The target is a SMI1 / KNR4 family (SUKH-1) protein from Hymenobacter, and the sequence shown may be only one domain of it: MNISLLKAAWEKAHIRAAQPASRAEIRAFERKYSVQLPKDMFDYFEQVNGMLDGEADDDLFAFYSLDQLETVADKFKDWHGVPKYSDALTTLDKPETYFVFSDFFINLEAFAIRLDDSSIFNQHVYAICGGIHQVVATSFSAFIDLYLHDSDTLII
The starting binder is a 65-residue minibinder: MYLLEELERVIETSKSYKEFLENAKKTLEDYRPYEDFDPEEYKSIKKIIRRGRKLGAELDEEERR
Nothing here was measured: the structures were computed, and the binding changes reflect how a structure prediction model rated each variant's interface.

The first candidate was Ala24Tyr, in the binder's second helix. Introducing Ala24Tyr was predicted to lower binding to the target, so the starting design stayed as the incumbent. The edit swapped one of the smallest side chains for a large aromatic one. Neither the start nor the variant gave a binding pose that could be trusted, so there were no contacts to compare. The extra bulk may have been unwelcome on this helix, but the structures can't confirm it.

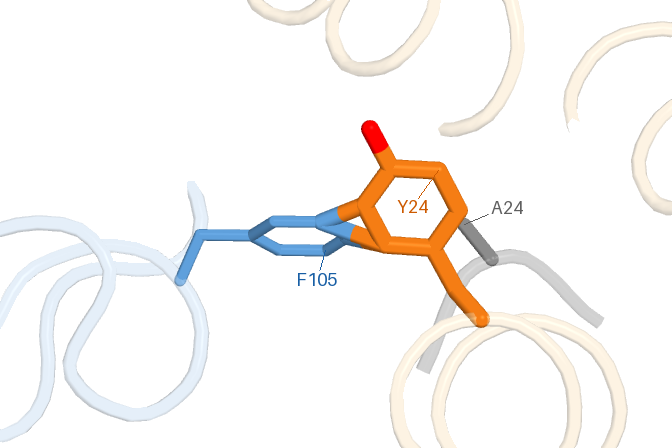
Close-up of Ala24Tyr, with the old side chain in gray, the new one in orange and the target's Phe105 in blue. The close-ups each come from a single predicted structure, whose polar contacts are dashed; only those that persist from model to model count as bonds in the text.

Next came Asp36Glu, in the loop between the binder's second and third helices. The edit was expected to leave the complex with the target unchanged, and the incumbent stayed in place. Aspartate and glutamate carry the same negative charge, and glutamate is just one carbon longer, so a flat result is unsurprising for such a mild swap. Again, neither version had a reliable pose, so nothing can be said about what residue 36 was touching.

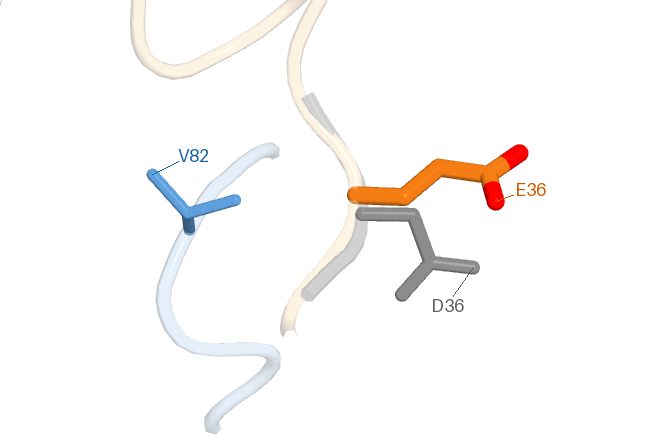
Close-up of Asp36Glu, with the target's Val82 drawn.

The next candidate was Tyr17His, in helix 2. For Tyr17His, the predicted affinity showed a gain, and the variant became the new incumbent. Tyr17 had no dependable contacts to report. His17 did: its side chain hydrogen-bonded to the backbone of the target's Asp58 and rested against that same residue. A compact, polar ring plausibly suits this polar, acidic loop. Tyrosine can also form hydrogen bonds, though, so the contacts don't fully explain why it did less well.

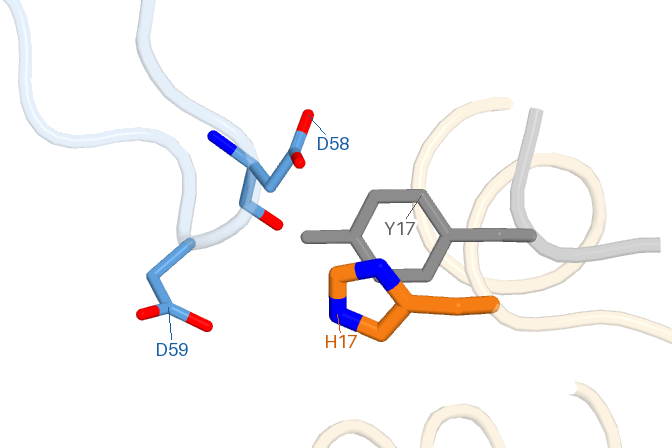
Close-up of Tyr17His, with the target's Asp58 and Asp59 drawn.

Position 17 came up again with His17Phe. With this edit applied, binding was predicted to go down, and the incumbent kept its histidine. His17 had been holding the backbone of the target's Asp58 through a side-chain hydrogen bond. Phenylalanine keeps an aromatic ring but has no polar group to make that bond, and the model no longer settled on a trustworthy pose. The likely reason is that lost polarity, since a greasy ring has little to offer an acidic loop.

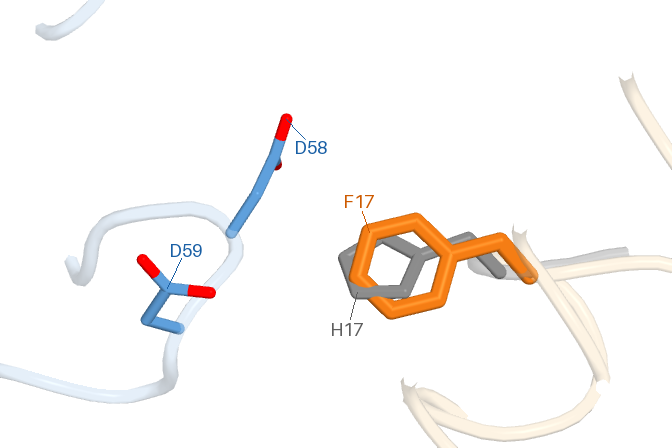
Close-up of His17Phe, with the target's Asp58 and Asp59 drawn.

Attention then moved to the third helix with Ala57Lys. Introducing it was predicted to raise binding to the target by a large margin, and the variant became the new incumbent. Ala57 had made no steady contact with the target. Lys57 formed a salt bridge with the target's Asp59, the neighbor of the Asp58 that His17 holds. Contacts also appeared away from the edit: the binder's Lys25 now lay against Leu60 and Phe105 of the target, and its Leu28 against Ile106. The simplest inference is that a positive charge was well placed opposite an acidic loop, and that the rest of the interface settled along with it.

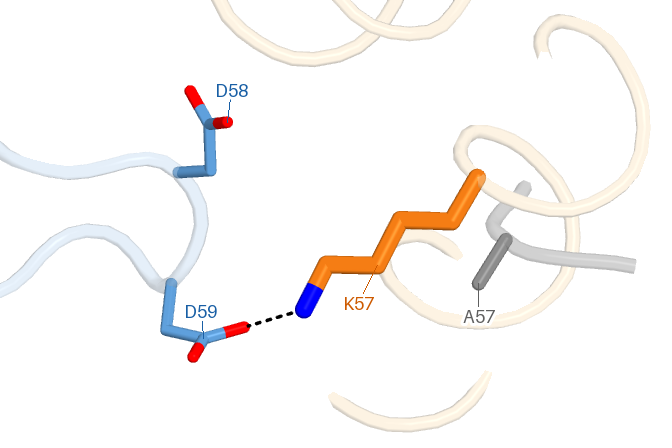
Close-up of Ala57Lys, with the target's Asp58 and Asp59 drawn.

Leu28Tyr followed, in helix 2. This edit was expected to weaken the complex with the target severely, and the incumbent was kept. Leu28 had been nestled against the target's Phe105 and Ile106. Tyr28 still met Phe105 but traded Ile106 for Leu108. Nearby, the binder's Lys25 lost its contact with Leu60, while Arg32 lost both its contact with Gly81 and a backbone-to-backbone hydrogen bond with Val82. Tyrosine is much bulkier than leucine, and it may have forced its neighbors to shift.

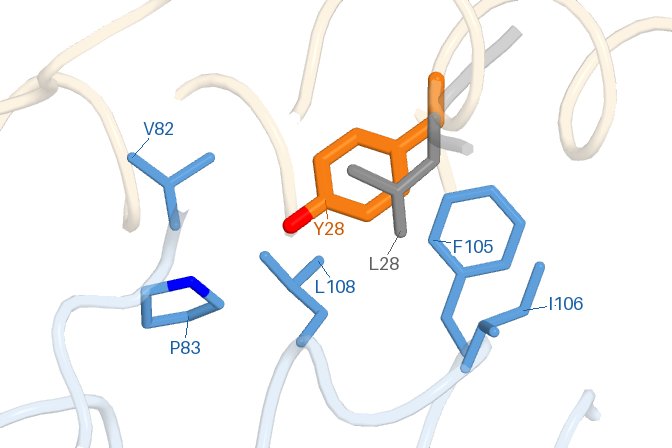
Close-up of Leu28Tyr, with the target's Val82, Pro83, Phe105, Ile106 and Leu108 drawn.

Phe37Leu was tried next, in the loop before helix 3. For this variant the predicted affinity came out at parity, so the incumbent did not change. Phe37 had rested on the target's Val82, and Leu37 did the same. The binder's Tyr42 also picked up a contact with Val82 and a side-chain hydrogen bond to the backbone of Lys84, though neither moved the overall result. Both side chains are greasy, which may be all that this spot beside a valine asks for.

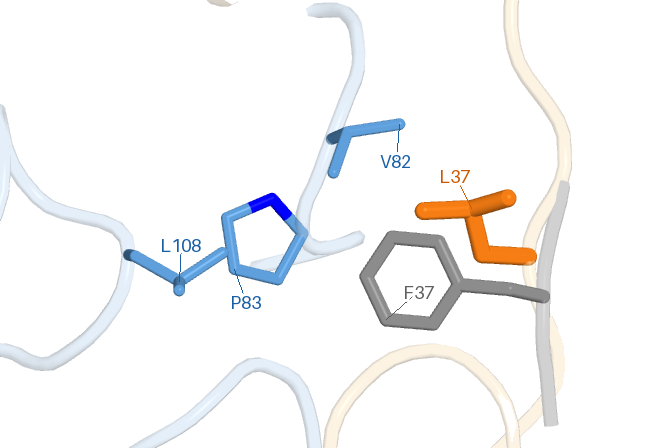
Close-up of Phe37Leu, with the target's Val82, Pro83 and Leu108 drawn.

Position 28 returned with Leu28Gln. If this edit were applied, binding was predicted to go down, and by a lot, so the incumbent held. Gln28 still lay against the target's Phe105 and Ile106, and it even added a side-chain hydrogen bond to the backbone of Phe105. Around it, contacts were reshuffled: Leu7 reached Phe105 and Tyr42 reached Val82, but Lys25 let go of Phe105. Arg32 gave up Gly81 and its side-chain bond to the backbone of Val82, bonding to the backbone of His80 instead. A polar side chain is probably a poor match for so greasy a patch, and one new hydrogen bond did not make up for it.

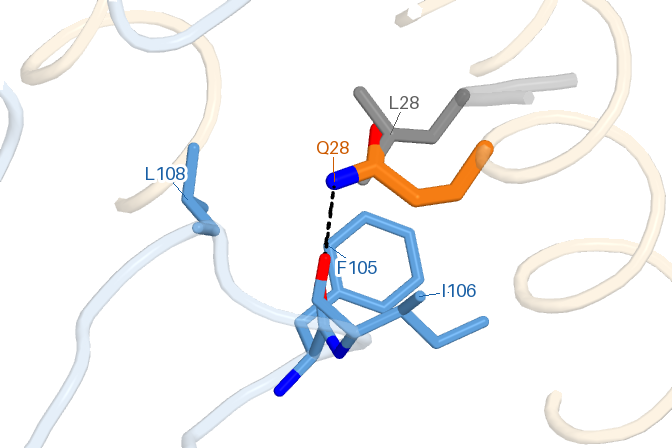
Close-up of Leu28Gln, with the target's Phe105, Ile106 and Leu108 drawn.

The next candidate paired two edits, Arg32His + Lys46Glu. Introducing the pair was predicted to lower binding to the target drastically, and the incumbent stayed. Arg32, in helix 2, had been busy: it lay against the target's Trp79, Gly81 and Val82, its side chain hydrogen-bonded to the backbones of Val82 and Ile106, and its own backbone bonded to that of Val82. Lys46, in helix 3, had formed a salt bridge with Glu109 and rested on Ile155 and Ile156. The variant gave no pose worth trusting. Placing a negative glutamate where a lysine had faced Glu109 would be expected to cause repulsion, but with both edits made together, the damage can't be divided between them.

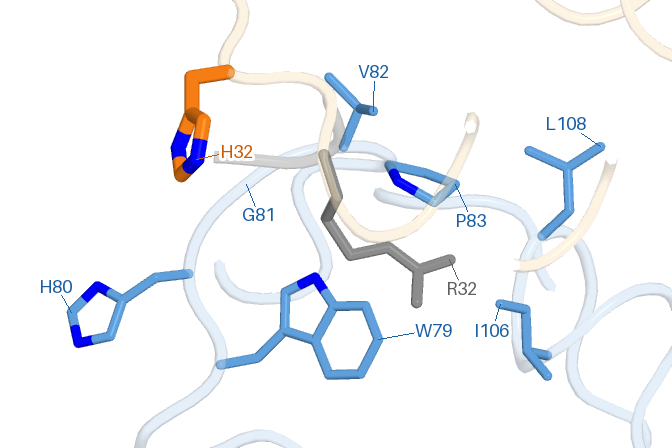
Close-up of Arg32His, laid onto the earlier design's pose, with the target's Trp79, His80, Gly81, Val82, Pro83, Ile106 and Leu108 drawn.

His17Arg brought a third side chain to the incumbent's histidine position. The edit was expected to weaken the complex with the target greatly, and His17 was retained. On paper, the contacts looked richer than before: Arg17 kept the side-chain hydrogen bond to the backbone of Asp58, still lay against that residue, and added a salt bridge with Asp59. The contacts therefore don't explain the drop. It is a useful reminder that an extra salt bridge does not guarantee a better prediction, even beside an acidic loop.

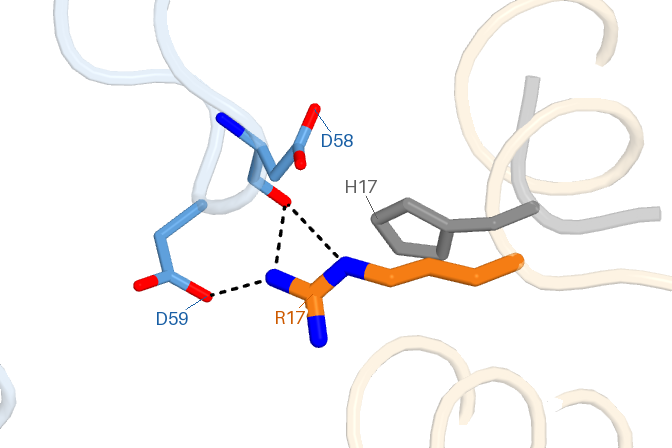
Close-up of His17Arg, with the target's Asp58 and Asp59 drawn.

Arg32Met then tested position 32 by itself. For this variant, the predicted affinity showed a heavy loss, and the incumbent kept its arginine. Met32 only grazed the target's Gly81 and Val82, and the hydrogen bonds to Val82 and Ile106 were gone. Farther along helix 2, His17 lost its contact with Asp58, Lys25 with Leu60 and Leu28 with Ile106, while Tyr42 gained one with Val82. Methionine is fairly long but uncharged, and its side chain is a poor hydrogen bonder, so it probably could not do arginine's job of holding the target's backbone.

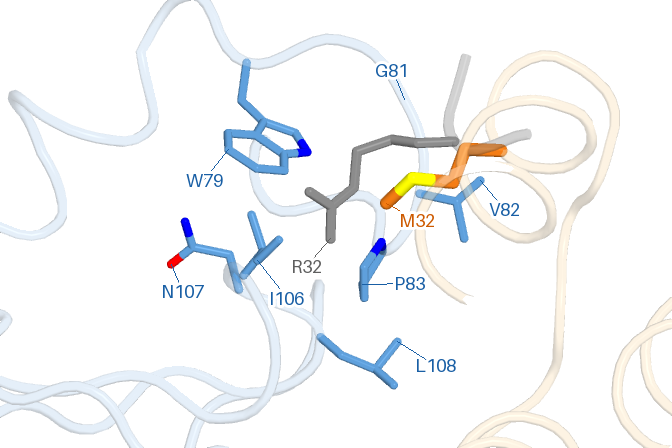
Close-up of Arg32Met, with the target's Trp79, Gly81, Val82, Pro83, Ile106, Asn107 and Leu108 drawn.

Another pair followed: Phe37Leu + Arg50Lys. With both applied, binding was predicted to go up, and the double variant became the new incumbent. Leu37 lay on the target's Val82 just as Phe37 had, and Lys50, in helix 3, kept Arg50's contact with Ile155. Tyr42 also gained a contact with Val82. Phe37Leu had made no real difference alone in this same background, so the gain may depend on Lys50 or on the two edits together. Arg50Lys was never tried alone, and the nearly unchanged contacts don't settle the matter.

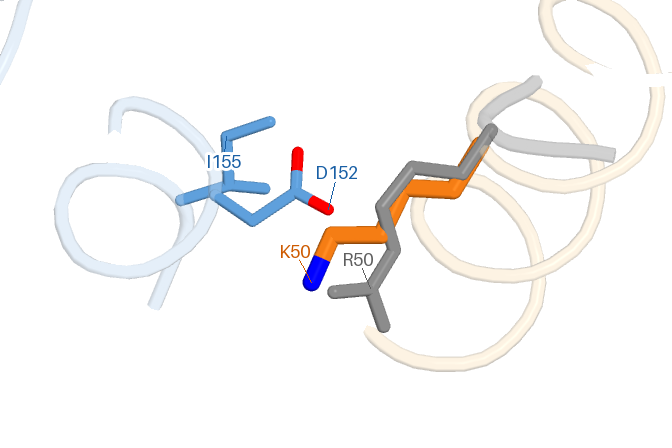
Close-up of Arg50Lys, with the target's Asp152 and Ile155 drawn.

Arg32Asn + Lys57His changed two positions at once, one in helix 2 and one in helix 3. Introducing both was predicted to lower binding to the target dramatically, and the incumbent was kept. Arg32 had been touching Trp79 and Gly81 and hydrogen-bonding to Val82 and Ile106, while Lys57 held its salt bridge with Asp59. With the two edits in place, no reliable pose remained. Asparagine is shorter than arginine and carries no charge, so losing Arg32's reach is a likely contributor, but the share owed to Lys57His can't be isolated.

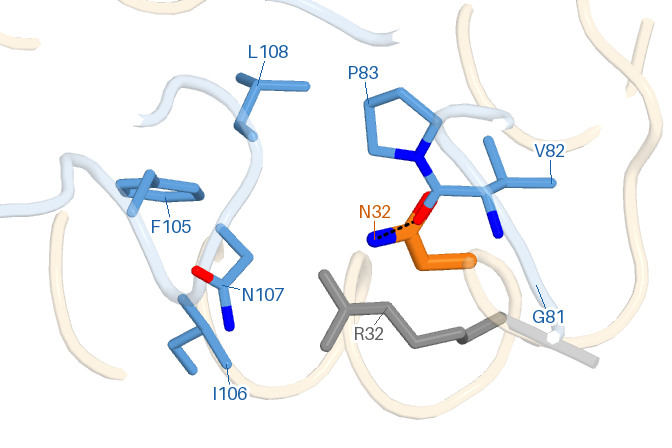
Close-up of Arg32Asn, with the target's Gly81, Val82, Pro83, Phe105, Ile106, Asn107 and Leu108 drawn.

Tyr42Ile came next, in helix 3. The edit was expected to strengthen the complex with the target, and the variant became the new incumbent. Tyr42 had rested against the target's Val82, Pro83, Leu108 and Cys129, and Ile42 touched the same four residues. A few contacts elsewhere disappeared: Leu28 with Ile106, and both Ile45 and Lys46 with Leu108. A smaller, wholly greasy side chain may simply suit this mostly greasy pocket better than a tyrosine with its polar hydroxyl.

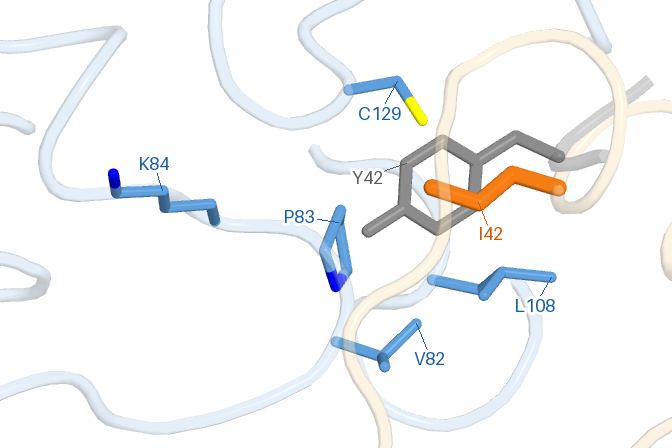
Close-up of Tyr42Ile, with the target's Val82, Pro83, Lys84, Leu108 and Cys129 drawn.

Lys50Gln revisited position 50. For this variant, the predicted affinity stayed at parity, and the incumbent kept Lys50. Gln50 maintained the contact with the target's Ile155 and gained a hydrogen bond to Asp152, while Ile42 lost its touch on Cys129. Both side chains are long and polar, which may be why one could stand in for the other.

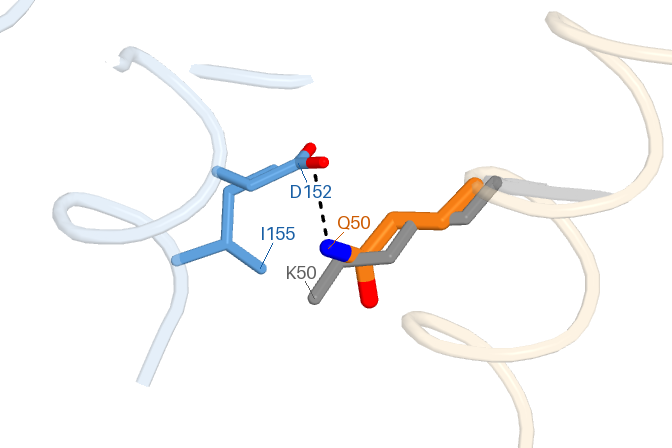
Close-up of Lys50Gln, with the target's Asp152 and Ile155 drawn.

Arg53Ile was next, also in helix 3. If this edit were applied, binding was predicted to stay flat, so the incumbent remained. Arg53 had formed salt bridges with the target's Asp59 and Asp152, and its side chain also hydrogen-bonded to the backbone of Asp59. Ile53 could do none of that, but it rested against Asp59 and Leu60. Ile49 lost its contact with Phe104 along the way. New greasy contact with Leu60 may have offset the lost charge pairing.

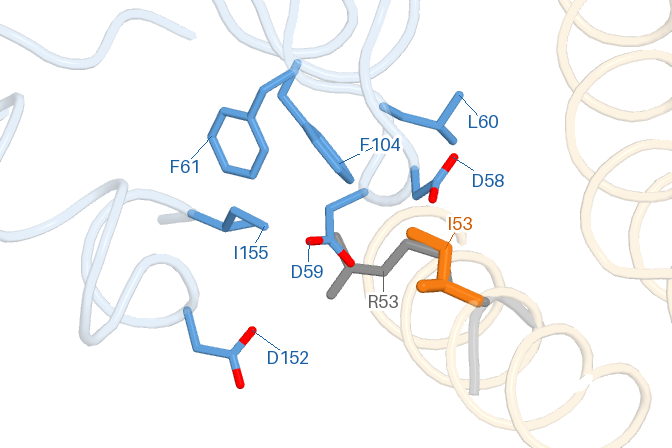
Close-up of Arg53Ile, with the target's Asp58, Asp59, Leu60, Phe61, Phe104, Asp152 and Ile155 drawn.

Leu37Val + Arg53Asn combined a loop edit with one in helix 3. Introducing the pair was predicted to lower binding to the target, and the incumbent stayed as it was. Val37 still lay on the target's Val82. Asn53 lost both salt bridges, hydrogen-bonding to the backbone of Asp58 and touching Leu60 instead. Ile45 and Lys46 gained Leu108, and Lys50 gained Phe104. In helix 2, however, His17 lost its hydrogen bond to Asp58, Leu21 its contact with Asp58, and Lys25 its contact with Leu60. That weaker hold on the acidic loop may account for the drop, but neither edit can be blamed alone.

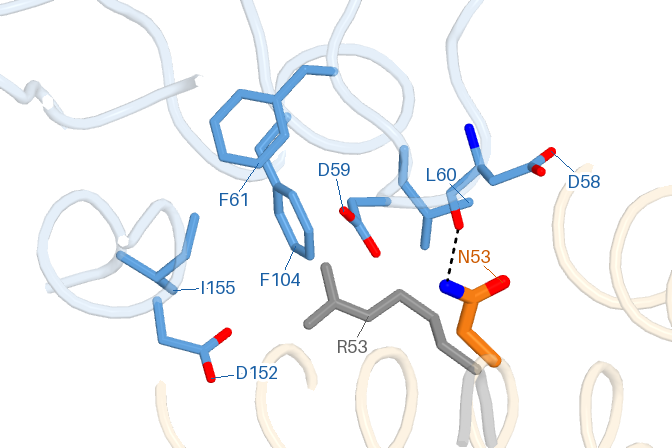
Close-up of Arg53Asn, with the target's Asp58, Asp59, Leu60, Phe61, Phe104, Asp152 and Ile155 drawn.

The overall best was therefore the incumbent that carried Tyr17His, Ala57Lys, Phe37Leu, Arg50Lys and Tyr42Ile, predicted to bind far better than the starting design and with a confidently modelled interface: MYLLEELERVIETSKSHKEFLENAKKTLEDYRPYEDLDPEEIKSIKKIIKRGRKLGKELDEEERR

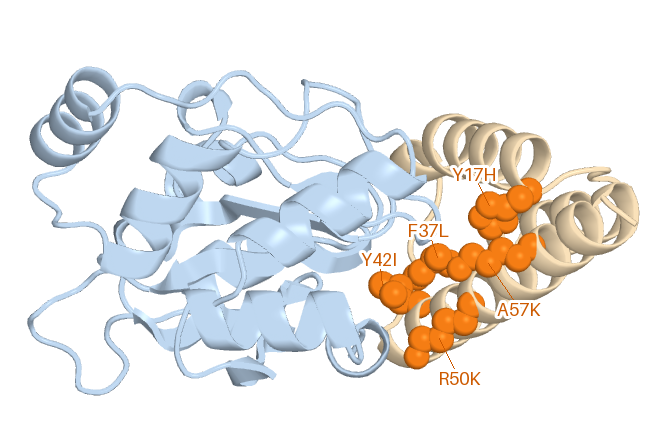
The whole final complex, with the target in pale blue, the binder in pale orange and the side chains that differ from the start as orange spheres.

What does this target want from a binder? The predictions favor a two-helix grip with a different kind of side chain for each part of the surface. At the target's acidic loop, Asp57 to Asp59, they favor a lysine at binder position 57 to pair with Asp59, the clearest single gain of all. They also favor histidine at position 17, ahead of tyrosine, phenylalanine and arginine. Charge alone is not the rule here, since Arg17 added a salt bridge and still fell far behind.

In the middle of helix 2, Arg32 looks close to essential. Its side chain holds the backbones of Val82 and Ile106, and every replacement came with a large predicted loss, although only methionine was tested by itself. Next to it, the greasy patch around Phe105 favors leucine at position 28, with both a bulky tyrosine and a polar glutamine faring far worse. Ala24 also sits against Phe105 in the final model, and the predictions favor keeping it small.

On the helix 3 side, isoleucine at position 42 is favored against Val82, Pro83, Leu108 and Cys129. A greasy residue at 37 covers Val82, with phenylalanine and leucine about equal. Lys46 pairs with Glu109 and rests on Ile155 and Ile156, so a negative charge there looks unwise, though it was only tried alongside a change at Arg32. Positions 50 and 53 appear more forgiving: lysine and glutamine were level at 50, as were arginine and isoleucine at 53. Asparagine at 53 remains doubtful, because it was only seen together with Leu37Val.

In short, the predictions favor positive charge facing Asp59 and Glu109, compact greasy side chains over the patches around Phe105 and Leu108, and an untouched Arg32. They advise against bulk or polarity at position 28, and against judging an edit by its number of contacts alone.